The site on this target, an ATP-binding cassette domain-containing protein from Actinomycetes, posed a problem of mixed chemistry. Aromatic and aliphatic side chains lay among arginines, carboxylates and exposed backbone, so a binder had to cover nonpolar surface without depriving polar groups of their partners.

The target sequence was: MTFAYSEDDPPVFTDLSMRFPREGLVALQAPNGSGKSTLVELVSGYLRPGAGRVLVCGHDASSPRARPWRRVVRTRPALYPAMSVYDHLAFSSQLAGSRLHGVLERAGRYRLADWLDTRADELSSGTERKLWLLMCTLGNFDVVMLDEPFIALDDQARAELNREMCQWREEGRLVVVAAHGSPDGFQPTTTLRLPAPRATEKEKKE

The starting design, a 72-residue minibinder, was: MRRRRGRRTFRFNPANPNPVDIFRNIVEFAKEDGDPAATLADFRYRLEGLRDYLTDEEFDAIMAAAERVLSE

Backbone model:
Amino acid sequence: MTFAYSEDDPPVFTDLSMRFPREGLVALQAPNGSGKSTLVELVSGYLRPGAGRVLVCGHDASSPRARPWRRVVRTRPALYPAMSVYDHLAFSSQLAGSRLHGVLERAGRYRLADWLDTRADELSSGTERKLWLLMCTLGNFDVVMLDEPFIALDDQARAELNREMCQWREEGRLVVVAAHGSPDGFQPTTTLRLPAPRATEKEKKE
Amino acid sequence: MRRRRGRRTFRFNPANPNPVDIFRNIVEFAKEDGDPAATLADFRYRLEGLRDYLTDEEFDAIMAAAERVLSE
């Protein structure tokens, strides 16, 4: 396991302490209002806990040293509307230090080849999601957290995502899918659950 | 009424190695084209999605460049 949450005094989710396995496919079940978005942003290093720590591959999630090993695919695609599919893949490949030809091969498996010259603001929700998934999962990483990644995907794209996640697992990586329930066709090796939210205990410490 | 100057597509220049220049050009293009993603808040949100590819120095410089373009 390369991802850990504070062990002795879990601070952010009132009494929450959670440990992820070092590798595998994890279903993180997150009931409505359980703090799924907050957990995703703590793991991404965007948010810092008030007390305790969030560790990613042994590094504090807010540390630059966590970034090479971590990927986060947020639910809302954050594309540049006037930029083509090809140009999104090209510039993100350069940022990630990935070879564009390999990224374009992945794009072909998601059936993006016919859309390479299309602007992002002209894409269907499903095509937009496929482009976003690729852009967020470039380079070498040990852990990826995917937030509701199956939304808007058709059966073909869902199958390709499942195959890719299985490949990452076989390569010894940790794949975490955060969702409200179990997605069809996703066969996790471990299931973890966020508890229902009750934040009143934290307010007592002030 | 919609503008009909043709749907211009931003072209990424792969010879440009500097992330700050890449993102500055994206913001300049979006601003000139009336792109609804040109606000600083929307740009920051989009950039956070790629955070793991950027150093703190690169991220801060990109945000400063975007702020300058959008404030002009």

The binder's N-terminal loop ran past target A82, D87 and Q94, its first helix rested against target Y80, F91 and L95, and its second helix reached target R67, R70 and R76. Each variant introduced swaps into the running best and was compared with it. All structures and binding changes described here were computational predictions, not observations.

## Variant 1

Carrying R8→Y, F12→L, F29→L and D56→N, the binder was predicted to attach less firmly than the starting design, which was retained. Leucine at loop position 12 kept target A90 and Q94 but did not reach D87 or F91. In the third helix, N56 made a hydrogen bond to target R67 in place of a salt bridge. Binder Y8 lost the backbone hydrogen bond to target R119, and L29 left target A82, so no single swap could be blamed.

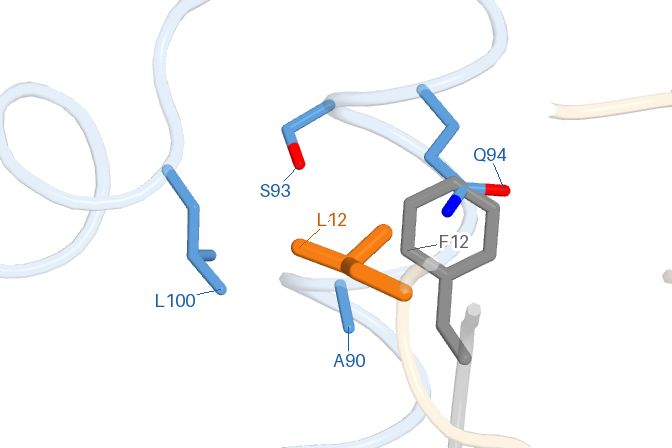
F12→L near target A90 and Q94, with the old side chain gray, the new one orange and target residues blue. Dashes in these pictures mark polar contacts in a single prediction; the text goes by what most predictions agree on, which may be fewer bonds.

## Variant 2

Bearing R46→K and Y53→I in its second helix, the binder was predicted to bind far less strongly. Lysine largely preserved the arginine's contacts. Isoleucine still lay against target R71, L95 and A96, but lost the tyrosine's hydrogen bonds to the target backbone at M135, C136 and L138. The missing hydroxyl was a likely cause, though it was not isolated.

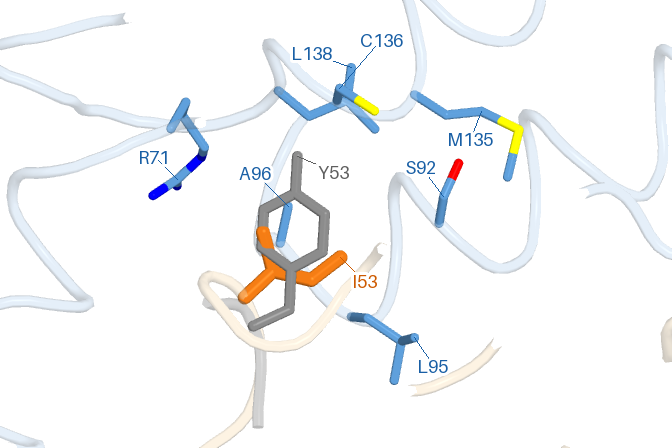
Y53→I among target R71, L95, M135, C136 and L138.

## Variant 3

The computed verdict on the loop swaps G6→T and F10→Y was essentially unchanged binding. Position 6 made no lasting contact in either form. Position 10 paired with target A82 backbone to backbone and leaned on target M83, which either ring allowed. The starting design remained the running best.

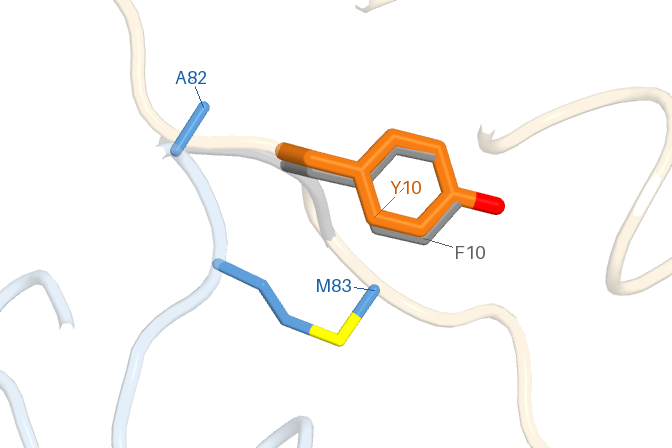
F10→Y beside target A82 and M83.

## Variant 4

Introducing I22→M and D52→E left the predicted affinity about the same. In the first helix, methionine settled against target F91, which isoleucine had only grazed, while binder P19 lost target L95. In the second, glutamate kept the salt bridge to target R70 and exchanged packing on R67 for R71. Gains and losses may have cancelled, and the pair was not adopted.

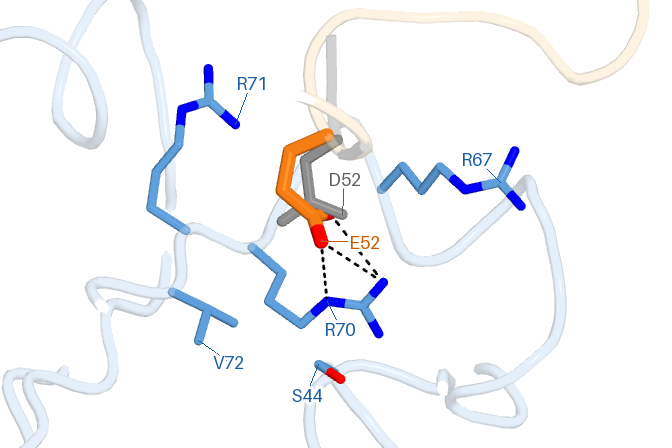
D52→E beside target R67, R70 and R71.

## Variant 5

The variant with D35→V and L54→I seemed, in the model, to bind far less strongly than the running best. It could not be placed reliably on the target. Both original residues sat in loops and scarcely met the target, so their contacts did not explain the result. The β-branched replacements may have strained the turns flanking the second helix.

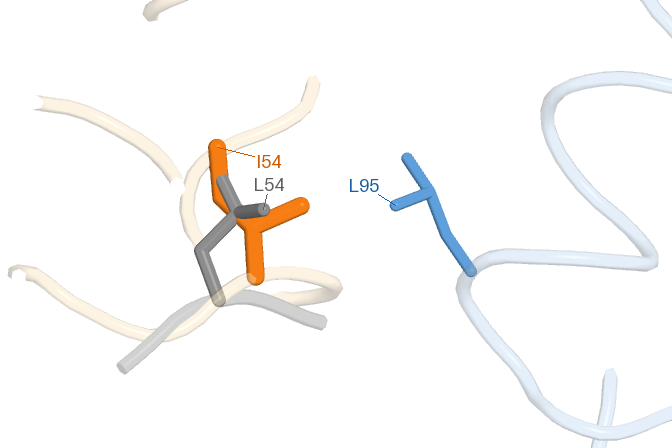
L54→I near target L95.

## Variant 6

With F10→Y, P17→K, F23→Y and D52→E, the binder was expected to attach more firmly, and it became the running best. Positions 10, 17 and 23 kept their partners, while E52 again moved toward target R71. Binder L50 gained target M135 and the backbone of binder F12 bonded to target D87, although Y53 stopped packing against target L138. Since F10→Y and D52→E had appeared in neutral variants, the gain plausibly arose from the other swaps or from the combination.

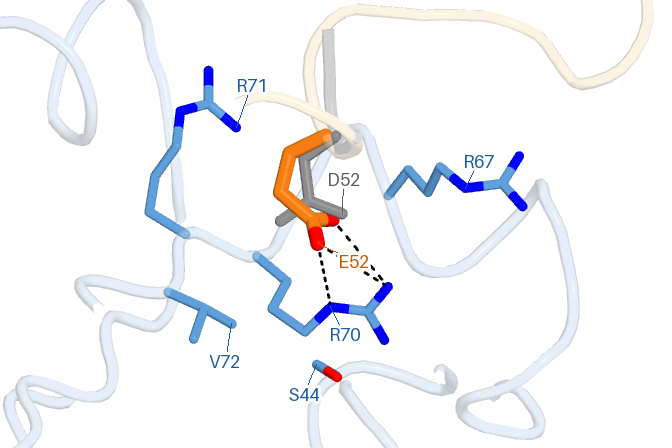
D52→E with target R67, R70, R71 and V72.

## Variant 7

Bearing I22→M and Y45→F, the binder bound more strongly in the prediction, and both swaps were carried forward. The flexible methionine spread across target F91, Q94 and L95, apparently filling space that isoleucine had left. In the second helix, phenylalanine stayed against target R76 and A78 while giving up a hydrogen bond to the R76 backbone. I22→M had earlier been part of a neutral pair, so any benefit from it may have depended on its surroundings.

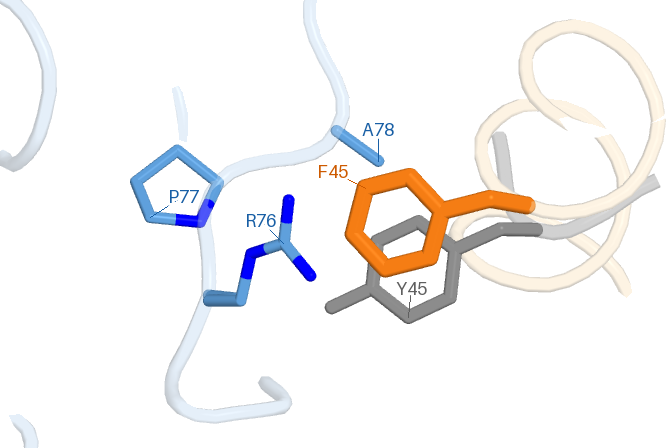
Y45→F beside target R76, P77 and A78.

## Variant 8

For N16→S and G49→F, the modelled verdict was reduced binding. Serine preserved the loop's backbone hydrogen bond to target Q94. The new ring in the second helix reached target R74, A78 and W132, but binder L50 lost target W132 and binder E48 lost its backbone bond to target R74. The added bulk appeared to compete with its neighbours.

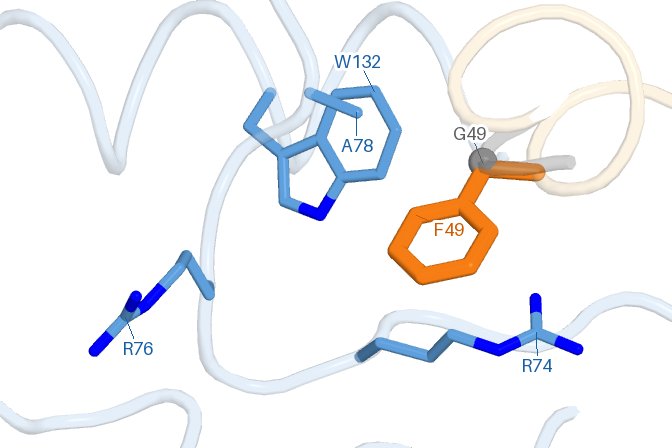
G49→F among target R74, A78 and W132.

## Variant 9

Introducing R7→K, R11→A, K17→E and Y23→L sharply decreased the predicted affinity. The loop lost its salt bridges from position 7 to target D121 and E122, and from position 11 to target D87. In the first helix, leucine kept target F91 but not L95. Weaker charge pairing and poorer nonpolar coverage probably both contributed.

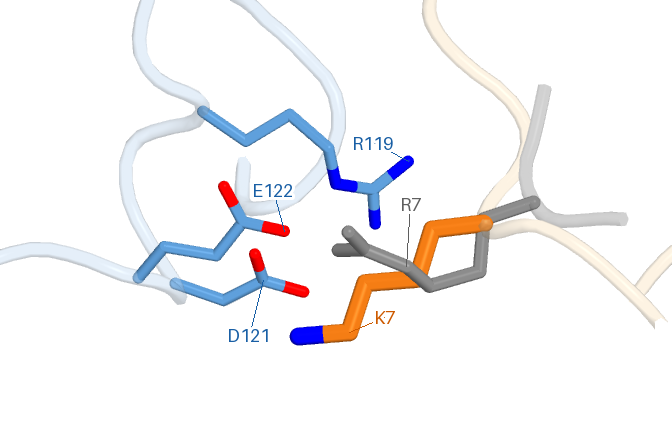
R7→K near target R119, D121 and E122.

## Variant 10

The N16→L and D42→E variant appeared, by computation, to bind more strongly than the running best, and replaced it. Leucine kept the backbone hydrogen bond to target Q94, and position 42 in the second helix had no stable contact before or after. Binder E52 shifted from target R67 to R71, but the contacts offered no clear explanation for the gain.

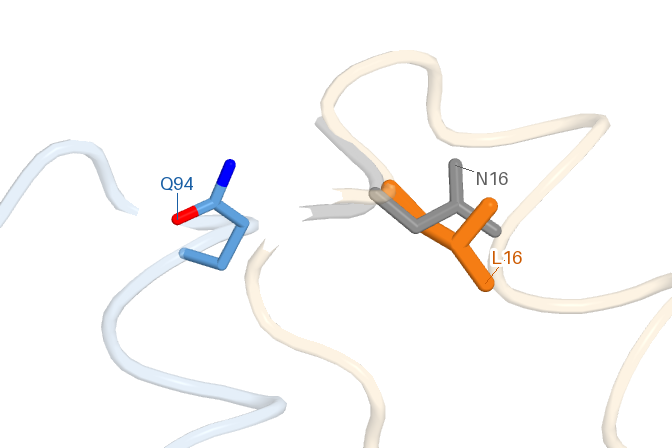
N16→L beside target Q94.

## Variant 11

Carrying the reversions F45→Y and E52→D, the binder was predicted to attach less firmly. Tyrosine recovered its hydrogen bond to the backbone of target R76. Glutamate had lain along target R70, R71 and V72 and paired with R74, whereas the shorter aspartate met R67 and paired with R70. This suggested that reach mattered as well as charge, although the tyrosine may have shared the cost.

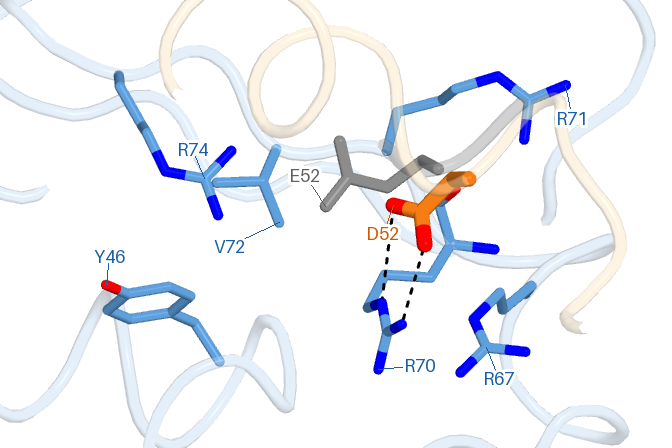
E52→D among target R67, R70, R71 and R74.

## Variant 12

Bearing R11→K, P14→Y, K17→Y and E52→L, the binder was modelled as binding less strongly. In the loop, K11 formed a salt bridge with target D87, and Y14 engaged target Y86, D87 and A90. Leucine at position 52, however, could not pair with target R74 and also lost R70 and V72, which may have outweighed those additions.

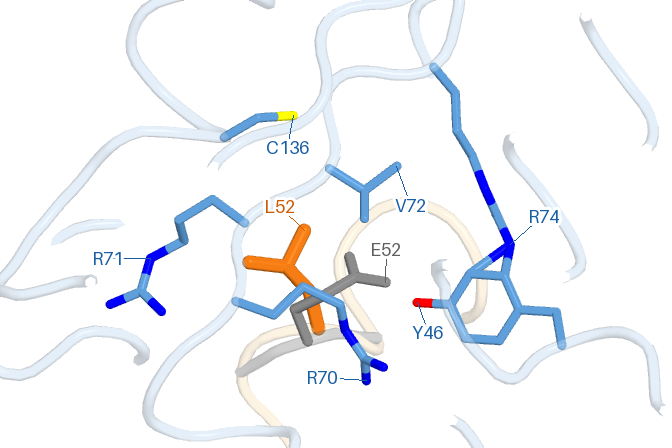
E52→L near target Y46, R70, R71 and R74.

## Variant 13

The predicted verdict on R7→N, L50→F, R51→Q and Y53→H was weaker binding. Phenylalanine covered more than leucine had, adding target S92, L95 and C136. Against this, asparagine lost the salt bridge to target E122, and histidine made none of the tyrosine's hydrogen bonds to the target backbone. Broader packing apparently did not compensate for these polar losses.

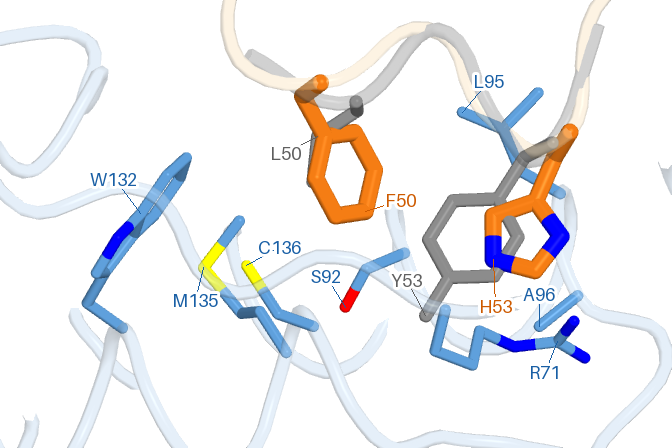
Y53→H and L50→F among target R71, L95, W132 and M135.

## Variant 14

Introducing Y10→F, F45→R, R51→E and E52→D decreased the computed affinity. Position 10 behaved as before, but R45 brought a positive charge close to target R76, despite bonding to the backbone of target P77. Binder E51 no longer rested on target Y46, and D52 again paired with target R70 instead of R74. The second-helix swaps were thus the likelier causes.

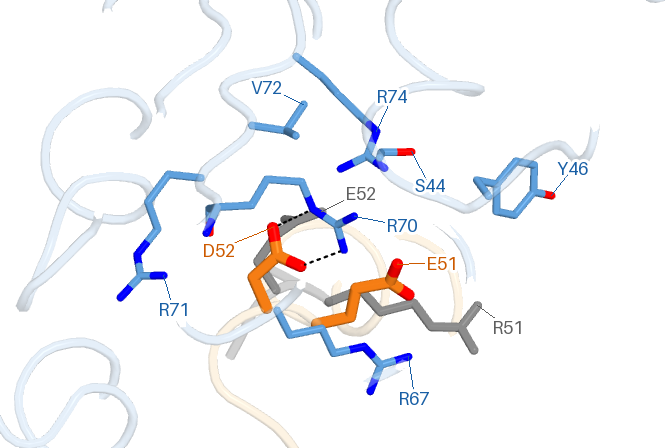
E52→D and R51→E near target Y46, R67, R70 and R74.

## Variant 15

The F12→K and Y53→H variant seemed, in the prediction, to bind far less strongly than the running best. Lysine abandoned the patch formed by target D87, A90, F91 and Q94, and histidine retained a hydrogen bond only to the backbone of target M135. The binder shifted, and its Y10 parted from target A82 and M83, consistent with F12 having anchored the loop.

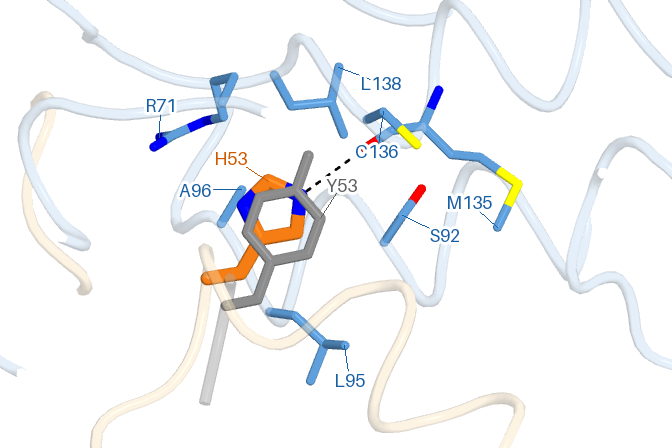
Y53→H beside target L95, M135, C136 and L138.

## Variant 16

With F12→V, L16→F, F45→K and L50→F, the binder was expected to attach far less firmly. No trustworthy arrangement of the complex emerged, so the new contacts were unknown. Removing the ring that lay on target F91 and placing lysine near target R76 were plausible liabilities.

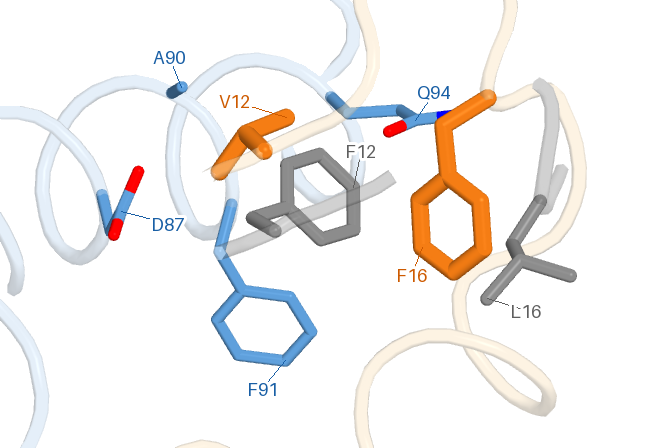
F12→V and L16→F near target D87, A90, F91 and Q94.

## Variant 17

Bearing M22→T and F45→R, the binder was predicted to bind much less strongly. Threonine kept target F91 and hydrogen-bonded to Q94, but neither it nor binder Y23 packed against target L95. Arginine lost the phenylalanine's packing on target R76 and A78 while sitting close to the charge of R76. Lost nonpolar contact and repulsion probably acted together.

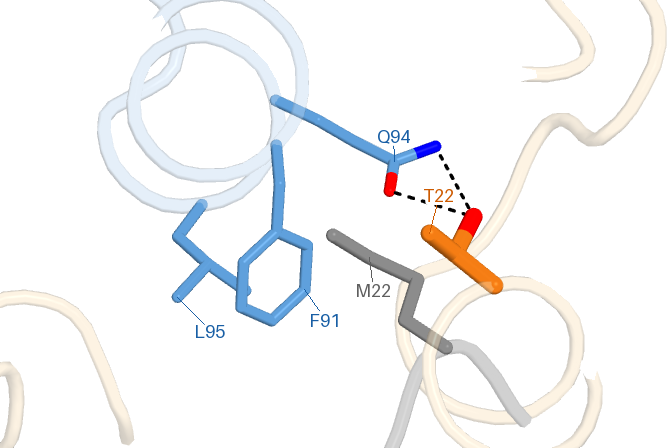
M22→T beside target F91, Q94 and L95.

## The resulting interface

The best design overall was variant 10, which was predicted to bind far more strongly than the start. It carried F10→Y, N16→L, P17→K, I22→M, F23→Y, D42→E, Y45→F and D52→E.

Its sequence was: MRRRRGRRTYRFNPALKNPVDMYRNIVEFAKEDGDPAATLAEFRFRLEGLREYLTDEEFDAIMAAAERVLSE

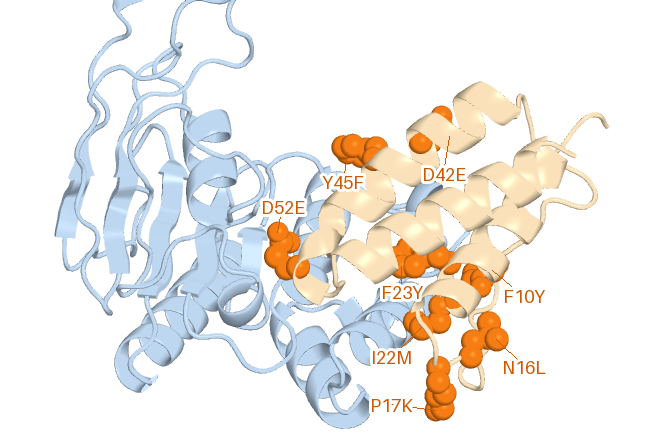
The final complex, with the target pale blue, the binder pale orange and side chains that differ from the start as orange spheres.

Because swaps always came in groups, the preferences of individual positions remained inferences. The predictions favored large, mostly nonpolar side chains over the target helix bearing F91, Q94 and L95, supplied by binder F12, M22 and Y23. In the binder's second helix, they favored phenylalanine at 45 against target R76 and A78, glutamate at 52 reaching target R74, and tyrosine at 53, which combined packing with hydrogen bonds to the target backbone. In the loop, they favored arginine at 7 beside target E122, and accepted either phenylalanine or tyrosine at 10, where the backbone paired with target A82.

The predictions disfavored designs with a positive charge at binder position 45, added bulk at 49 or 50, shorter or nonaromatic replacements at 12 and 53, or β-branched residues in the turns at 35 and 54. Overall, they favored keeping the aromatic anchors and well-placed polar bonds over adding contacts at their expense.